Engineer: The target is a RelE/StbE family mRNA interferase toxin from Candidatus Collierbacteria: MKITLSSKAERQYKSLGKAVQIITTKRIRDLGNGERIQEKKLSGYKDIFRTRVGDYRLVYKKTSTEVFIVLIGHRREIYRLLKDLF

The starting antibody Fv is: VH: EVQLQQSGPELVKPGASVKMSCKASGYIGDLDLFNWVKQSHGKSLEWIGRIVLGLGTPFYNQKFKGKATLTVDKSSRTAHMELRSLTSADSALYFCVRATPDKQGAFDYWGQGTTVTVSS VL: DILLTQSPAILSVSPGERVSFSCRASQSVSSYLHWYQQRTNGSPRLVIKYASTLESGIPSRFSGSGSGTDFTLSINSVESEDIADYYCQQGYSSRRTFGGGTKLEIK

Structure prediction before any mutation:
Amino acid sequence: MKITLSSKAERQYKSLGKAVQIITTKRIRDLGNGERIQEKKLSGYKDIFRTRVGDYRLVYKKTSTEVFIVLIGHRREIYRLLKDLF
Amino acid sequence: EVQLQQSGPELVKPGASVKMSCKASGYIGDLDLFNWVKQSHGKSLEWIGRIVLGLGTPFYNQKFKGKATLTVDKSSRTAHMELRSLTSADSALYFCVRATPDKQGAFDYWGQGTTVTVSS
Amino acid sequence: DILLTQSPAILSVSPGERVSFSCRASQSVSSYLHWYQQRTNGSPRLVIKYASTLESGIPSRFSGSGSGTDFTLSINSVESEDIADYYCQQGYSSRRTFGGGTKLEIK
Repeated sequence: MKITLSSKAERQYKSLGKAVQIITTKRIRDLGNGERIQEKKLSGYKDIFRTRVGDYRLVYKKTSTEVFIVLIGHRREIYRLLKDLF
Repeated sequence: EVQLQQSGPELVKPGASVKMSCKASGYIGDLDLFNWVKQSHGKSLEWIGRIVLGLGTPFYNQKFKGKATLTVDKSSRTAHMELRSLTSADSALYFCVRATPDKQGAFDYWGQGTTVTVSS
Repeated sequence: DILLTQSPAILSVSPGERVSFSCRASQSVSSYLHWYQQRTNGSPRLVIKYASTLESGIPSRFSGSGSGTDFTLSINSVESEDIADYYCQQGYSSRRTFGGGTKLEIK
């Protein structure tokens, strides 16, 4: 599957500590390979999901051909962004 | 600087549908939101809904569910709104408006508006 | 939905006077309250964001204050170019809402 990051997610990724970046990179790679991960569907949306990376959240749109990484952020910081987007 | 260029005025008959467009130029992020706002007779402003450029999934004001359909074409940076089953109550000025996440829902750029006139 | 009540409906003042616009929310919107100016035949434009932050390009005679439920937009010394309708809008809720507007007239 094709993987893309939003401009916001790219900046968020670069701001992560190295240990979190490594785990996040693996999770994104697993999504792109079509591997099953623990994920929760965002209420009211058929193709928007979130998954945990420690205290961080990875929010993405997943279709049969594409994974679009929307947001990467600490659970407390991402709450308000989710309210603005969803 | 962002500019939102909306399609021209529409004169339509009751019962018809209309589809208007809003093209963004300048820098616009893939999580920026196209919002639509109705203004009746140059007075009250009503928020219709929004769609995120990079996601394509809309969120509607309940009052406009079934009336409005929002879509977006990411590659052309163009949002569309279709209004169906038009009545005289739909005659209004419709604005396309930009918001960005983490700006607490402020609408920083407004299109020039598209006038819809429903005449019998 | 969060109801925003603007008062009065019409403000009529002389040039050079200070004027204040009121916006009251039916529940707290924190500081996520924004103000717009709409001149005759124009599109709304953002004047004040986050209750009190002046938008770039807006004259310094404009100011905003308040938080929670009670908000004020002020013009220190009204000029003729300030003749317009003014709207508040909350961005706290996912379902954005606007106030009914206040018209500013010059006597």

Where is the site?

Analyst: It centres on the target's C-terminal stretch, Arg80 to Phe86, with Leu5 to Arg11, Tyr45 and strand residues including Lys61, Phe68 and Val70. Binder residues carry HC or LC for heavy or light chain, target residues have no prefix, and each chain is numbered sequentially. All structures and outcomes are predictions, untested by experiment.

Engineer: HC Leu33 and HC Val52 both rest against Leu85. What verdict would you give HC leucine 33 to tyrosine with HC valine 52 to isoleucine?

Analyst: Very unfavourable; predicted binding drops sharply. No reliable pose emerges, possibly because larger side chains crowd Leu85.

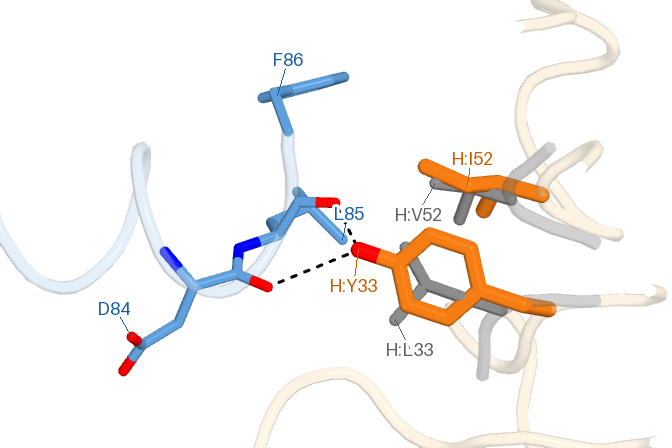
HC leucine 33 to tyrosine and valine 52 to isoleucine near Leu85, with old side chains gray, new ones orange and target residues blue. In every panel, a dashed line is a polar contact in that particular model; the text follows the consensus of the predictions, so the two can differ.

Engineer: HC Leu55 nestles among Lys61, Phe68, Val70 and Phe86, its backbone hydrogen-bonding to Lys61. Does HC leucine 55 to tyrosine reduce affinity?

Analyst: Yes, predicted affinity falls steeply, and the binder's placement becomes uncertain. This largely hydrophobic patch may not accommodate a bulky, polar-tipped ring.

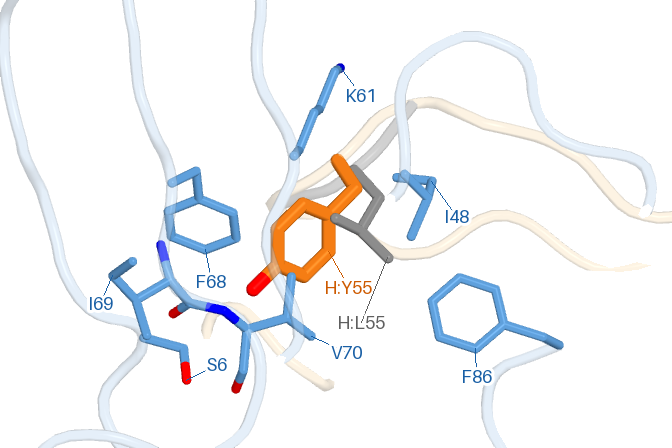
HC leucine 55 to tyrosine, overlaid on the parent's pose near Phe68 and Val70.

Engineer: HC Phe59 grazes Tyr45. Does HC phenylalanine 59 to glutamate, with HC leucine 55 to threonine in that hydrophobic patch, strengthen the hold?

Analyst: No, modelled binding gets far weaker, with no dependable pose. Threonine may be too small and polar, though glutamate could contribute.

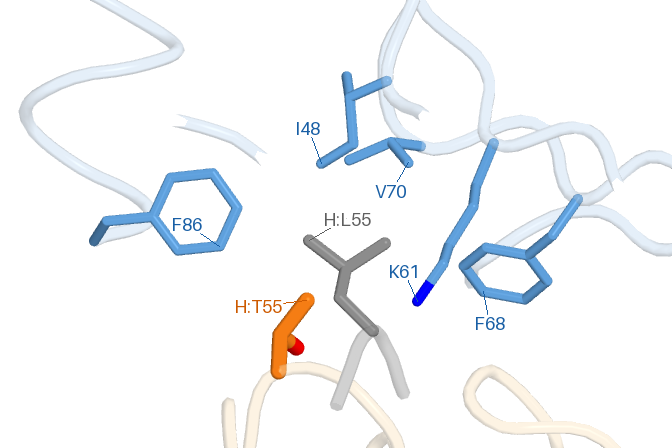
HC leucine 55 to threonine beside Phe68, Val70 and Phe86.

Engineer: LC Ser94 hydrogen-bonds to the Lys83 backbone. Does LC serine 94 to glutamine, with HC leucine 55 to tryptophan in the same patch as before, sacrifice strength?

Analyst: Yes, much predicted strength is lost, and no convincing complex forms. All three replacements fare badly, suggesting that leucine's size and shape matter.

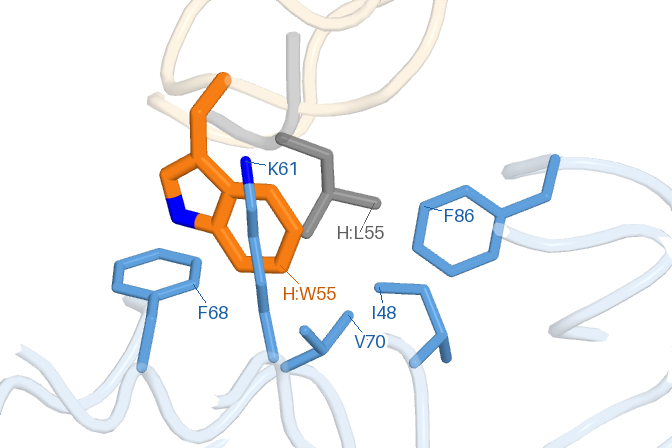
HC leucine 55 to tryptophan beside Lys61, Phe68 and Phe86.

Engineer: HC Asp30 touches Ser6 and hydrogen-bonds to the Ser7 backbone. What is your verdict on HC aspartate 30 to histidine, with LC serine 94 to valine beside Lys83?

Analyst: Strongly unfavourable; computed binding goes down, leaving no trustworthy pose. Each mutation may remove a hydrogen bond to the target's backbone.

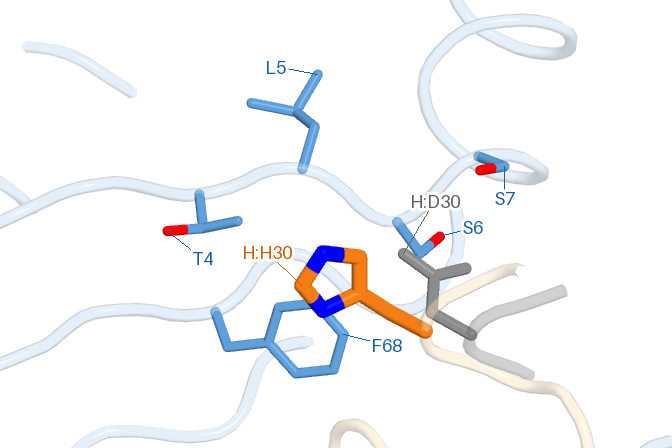
HC aspartate 30 to histidine near Ser6 and Ser7.

Engineer: HC Asp102 forms a salt bridge with Lys8, while HC Ala106 has no lasting target contact. Do HC aspartate 102 to glycine and HC alanine 106 to valine reduce affinity?

Analyst: No, they raise predicted affinity, and both enter the parent sequence. The backbones of HC Gly102 and HC Gln104 now hydrogen-bond to Asp84, although the salt bridge goes and LC Tyr32 stops packing against Arg80. Glycine's flexibility may let the loop settle closer; HC Val106 stays off the target but could help indirectly.

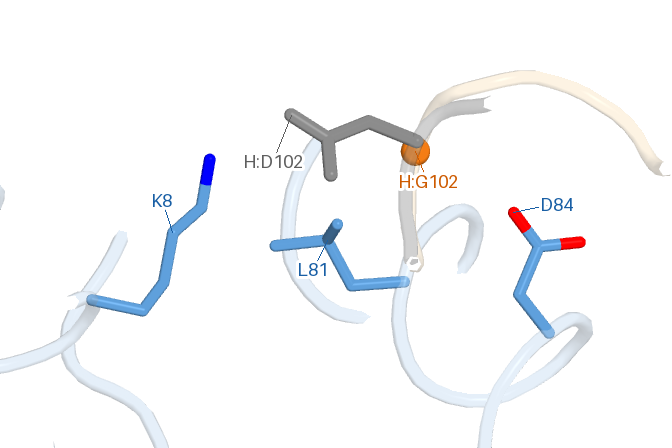
HC aspartate 102 to glycine near Lys8 and Asp84.

Engineer: In this parent, HC Arg50 hydrogen-bonds to the backbones of Lys83 and Asp84. Does HC arginine 50 to asparagine strengthen the hold?

Analyst: No, expected binding gets much weaker. Asparagine makes no stable contact, probably being too short to reach those carbonyls.

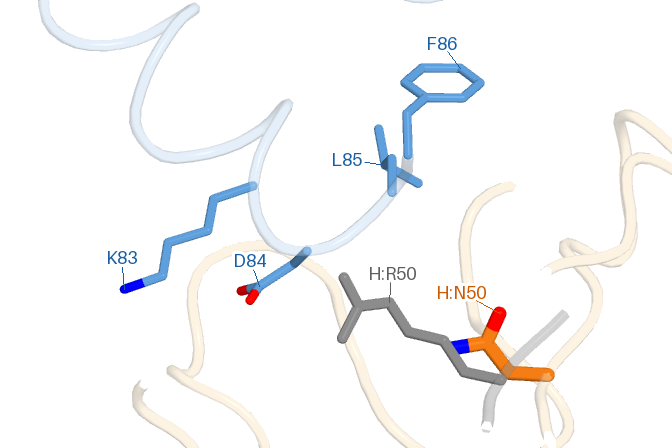
HC arginine 50 to asparagine near Lys83 and Asp84.

Engineer: HC Pro101 touches Leu85, and HC Gln104 lies against Arg80 while bonding to Asp84. Do HC proline 101 to phenylalanine and HC glutamine 104 to lysine sacrifice strength?

Analyst: Yes, predicted strength declines. Phenylalanine reaches Lys8, Leu71, Leu81, Asp84 and Leu85, but lysine only skims Arg80 and Asp84. HC Leu33 leaves Leu85, and HC Arg50 and LC Tyr92 lose their respective bonds to Asp84 and Lys83. The ring may displace its neighbours, or Arg80 may repel the lysine.

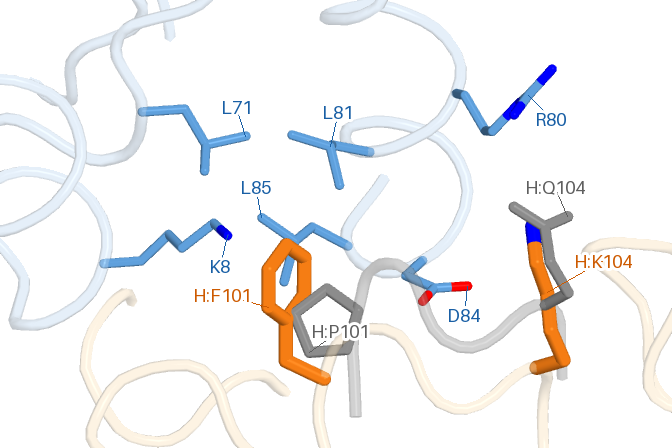
HC proline 101 to phenylalanine and glutamine 104 to lysine near Arg80 and Leu85.

Engineer: LC Ser93 brushes Lys83. How do you judge LC serine 93 to aspartate, with HC aspartate 30 to glycine at the Ser6 and Ser7 contact?

Analyst: Very unfavourable; modelled binding plunges and the pose is unresolved. Glycine has no side chain to bond with Ser7, which may be part of the cause.

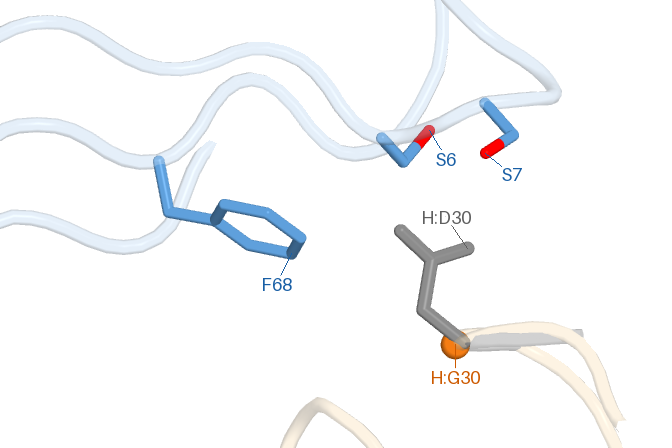
HC aspartate 30 to glycine, overlaid on the parent's pose near Ser6 and Ser7.

Engineer: HC Phe59 currently leans on Phe86. Does HC phenylalanine 59 to serine reduce affinity?

Analyst: No, computed affinity rises, and this design becomes the parent sequence. Serine hydrogen-bonds to Tyr45, so a small hydroxyl apparently serves better here than aromatic packing.

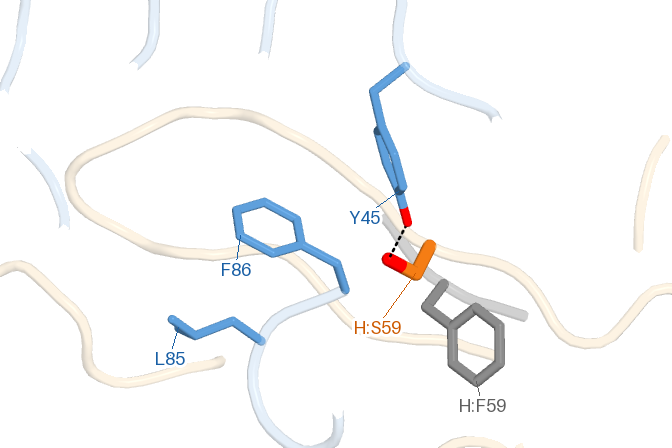
HC phenylalanine 59 to serine near Tyr45 and Phe86.

Engineer: HC Arg50 now bonds to the Phe86 backbone, and HC Gly105 grazes Asp84. Do HC arginine 50 to methionine and HC glycine 105 to serine strengthen the hold?

Analyst: No, predicted binding is far weaker, without a credible pose. Methionine cannot donate arginine's hydrogen bonds, a plausible cause, though serine may also interfere.

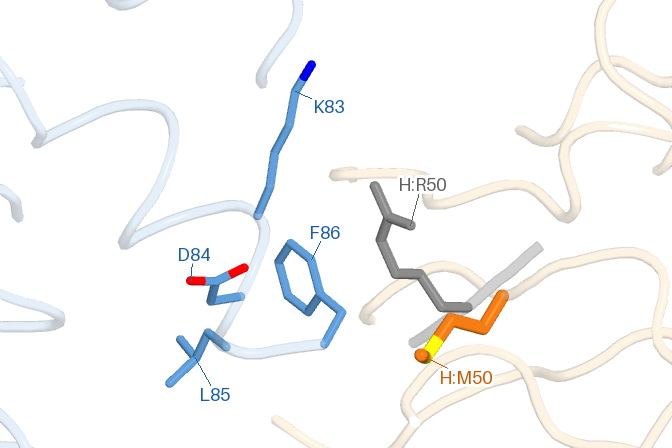
HC arginine 50 to methionine near Lys83 and Phe86.

Engineer: The LC Tyr92 backbone bonds to Lys83. Does LC tyrosine 92 to histidine, with HC aspartate 30 to histidine at the Ser7 hydrogen bond, sacrifice strength?

Analyst: Yes, expected strength falls greatly. LC His92 keeps its backbone bond, while HC His30 merely brushes Ser6, Ser7 and Phe68. Losing aspartate therefore seems the likelier cause.

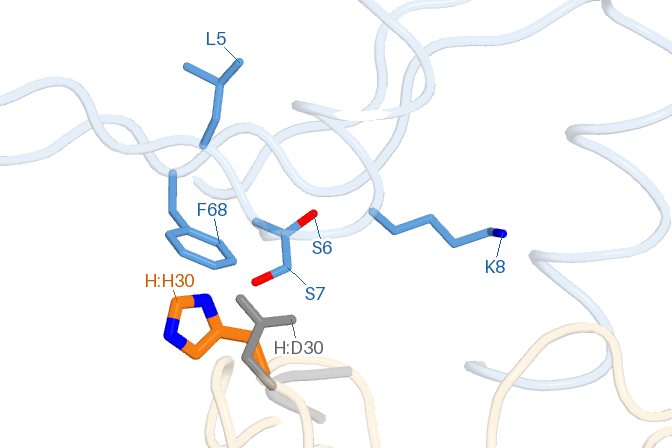
HC aspartate 30 to histidine near Ser6, Ser7 and Phe68.

Engineer: HC Arg50 bonds to Phe86, and HC Ser59 to Tyr45. What verdict would you give HC arginine 50 to proline with HC serine 59 to asparagine?

Analyst: Unfavourable; predicted binding goes down. Proline makes no persistent contact, asparagine hardly reaches Tyr45 and Phe86, and HC Thr57 leaves Phe86. The missing hydrogen bonds probably explain the decline.

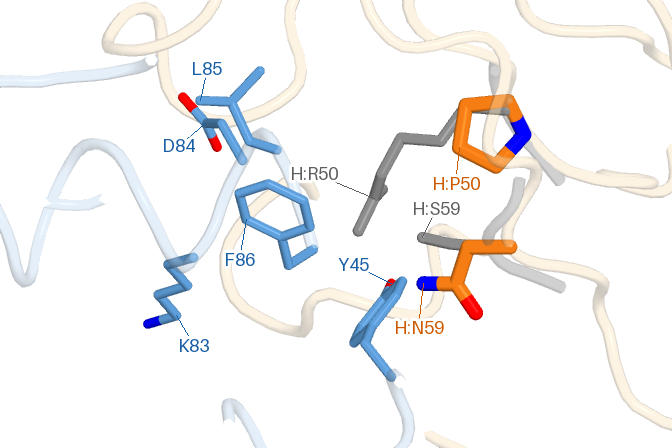
HC arginine 50 to proline and serine 59 to asparagine near Tyr45 and Phe86.

Engineer: HC Gly29 has no regular target partner, and HC Pro101 touches Leu85. Do HC glycine 29 to lysine and HC proline 101 to valine reduce affinity?

Analyst: No, they raise modelled affinity, and both join the parent sequence. Valine fits against Lys8, Leu81 and Leu85, perhaps filling space without phenylalanine's bulk. HC Asp30 gains a hydrogen bond to Ser7, and HC Arg50 to the Lys83 backbone. HC Lys29 sits near the like-charged Arg11, which explains no benefit, and neither mutation is assessed alone.

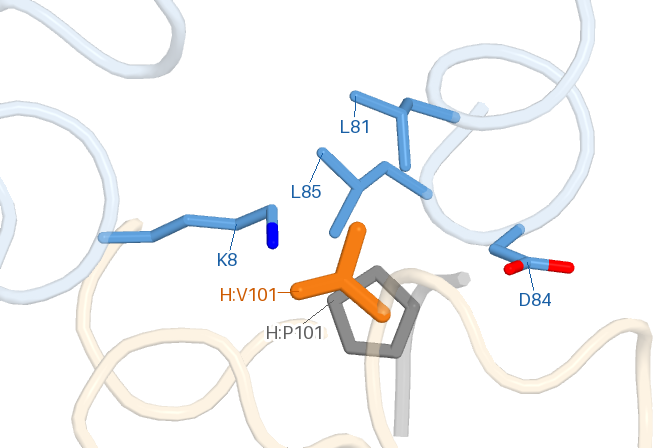
HC proline 101 to valine near Lys8, Leu81 and Leu85.

Engineer: LC Ser94 now rests against Lys83, and LC Arg96 forms a salt bridge with Asp84. Do LC serine 94 to tryptophan and LC arginine 96 to tyrosine strengthen the hold?

Analyst: No, computed binding gets far weaker. Both rings only skim those partners. HC Arg50 shifts from Phe86 to Asp84, while HC Gln104 and LC Tyr92 lose their backbone bonds. Removing the salt bridge may unsettle this network.

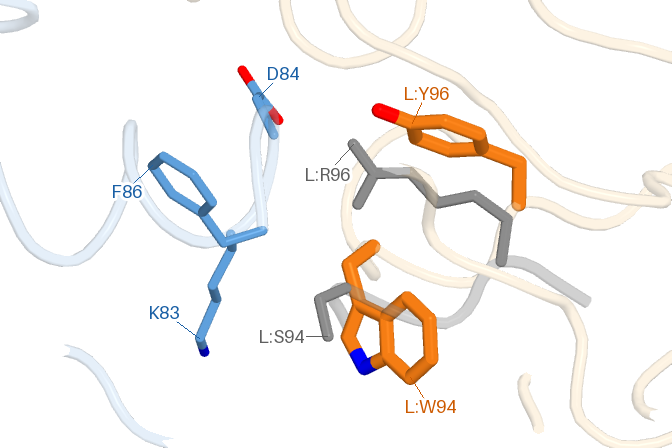
LC serine 94 to tryptophan and arginine 96 to tyrosine near Lys83 and Asp84.

Engineer: At those same contacts, do LC serine 94 to valine and LC arginine 96 to lysine sacrifice strength?

Analyst: Yes, the predicted loss is large. Valine scarcely meets Lys83, and lysine holds no target residue. HC Arg50 trades Lys83 and Phe86 for Asp84, and HC Leu33 leaves Leu85, although HC Thr57 and HC Val101 gain contacts. Positive charge alone seems insufficient without arginine's reach and forked tip.

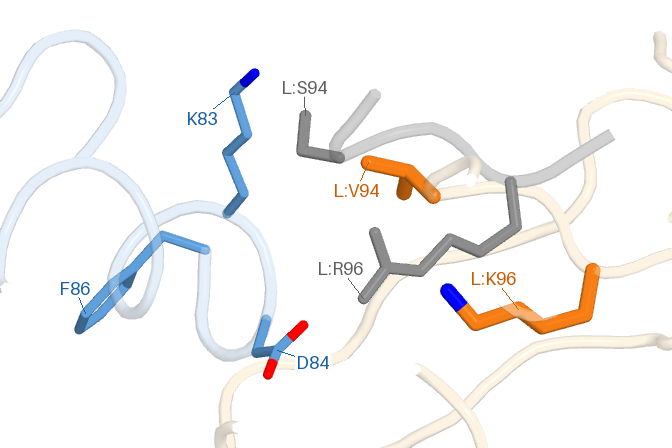
LC serine 94 to valine and arginine 96 to lysine near Lys83 and Asp84.

Engineer: Which design is best overall?

Analyst: The one carrying HC Lys29, Ser59, Val101, Gly102 and Val106. Its interface is confidently modelled, and its predicted binding far exceeds the starting design's: VH: EVQLQQSGPELVKPGASVKMSCKASGYIKDLDLFNWVKQSHGKSLEWIGRIVLGLGTPSYNQKFKGKATLTVDKSSRTAHMELRSLTSADSALYFCVRATVGKQGVFDYWGQGTTVTVSS VL: DILLTQSPAILSVSPGERVSFSCRASQSVSSYLHWYQQRTNGSPRLVIKYASTLESGIPSRFSGSGSGTDFTLSINSVESEDIADYYCQQGYSSRRTFGGGTKLEIK

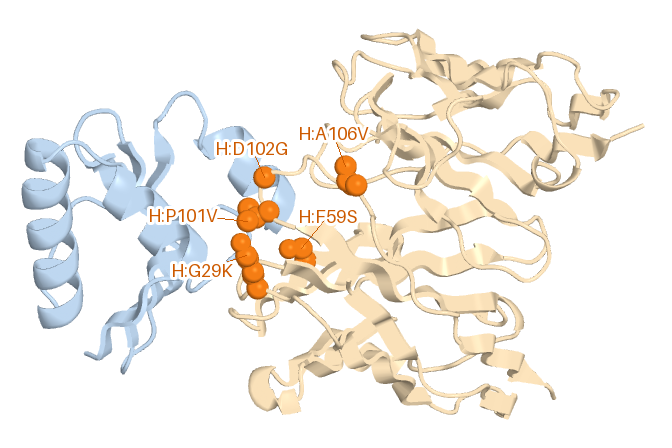
The final complex, with target pale blue, binder pale orange and changed side chains as orange spheres.

Engineer: What does this target want from a binder?

Analyst: The predictions favour moderately sized aliphatic side chains on its hydrophobic surface: HC Leu55 against Phe68, Val70 and Phe86, and HC Leu33, HC Val52 and HC Val101 around Leu85. They favour HC Arg50 reaching the C-terminal backbone, with Asp84 held by LC Arg96 and the loop backbone around HC Gly102. Short polar groups suit the remaining contacts, HC Asp30 at Ser7 and HC Ser59 at Tyr45.

They disfavour aromatic rings at those aliphatic positions and replacement of either arginine or HC Asp30. The evidence is clearest at HC positions 50, 55 and 59, where single mutations isolate the effect.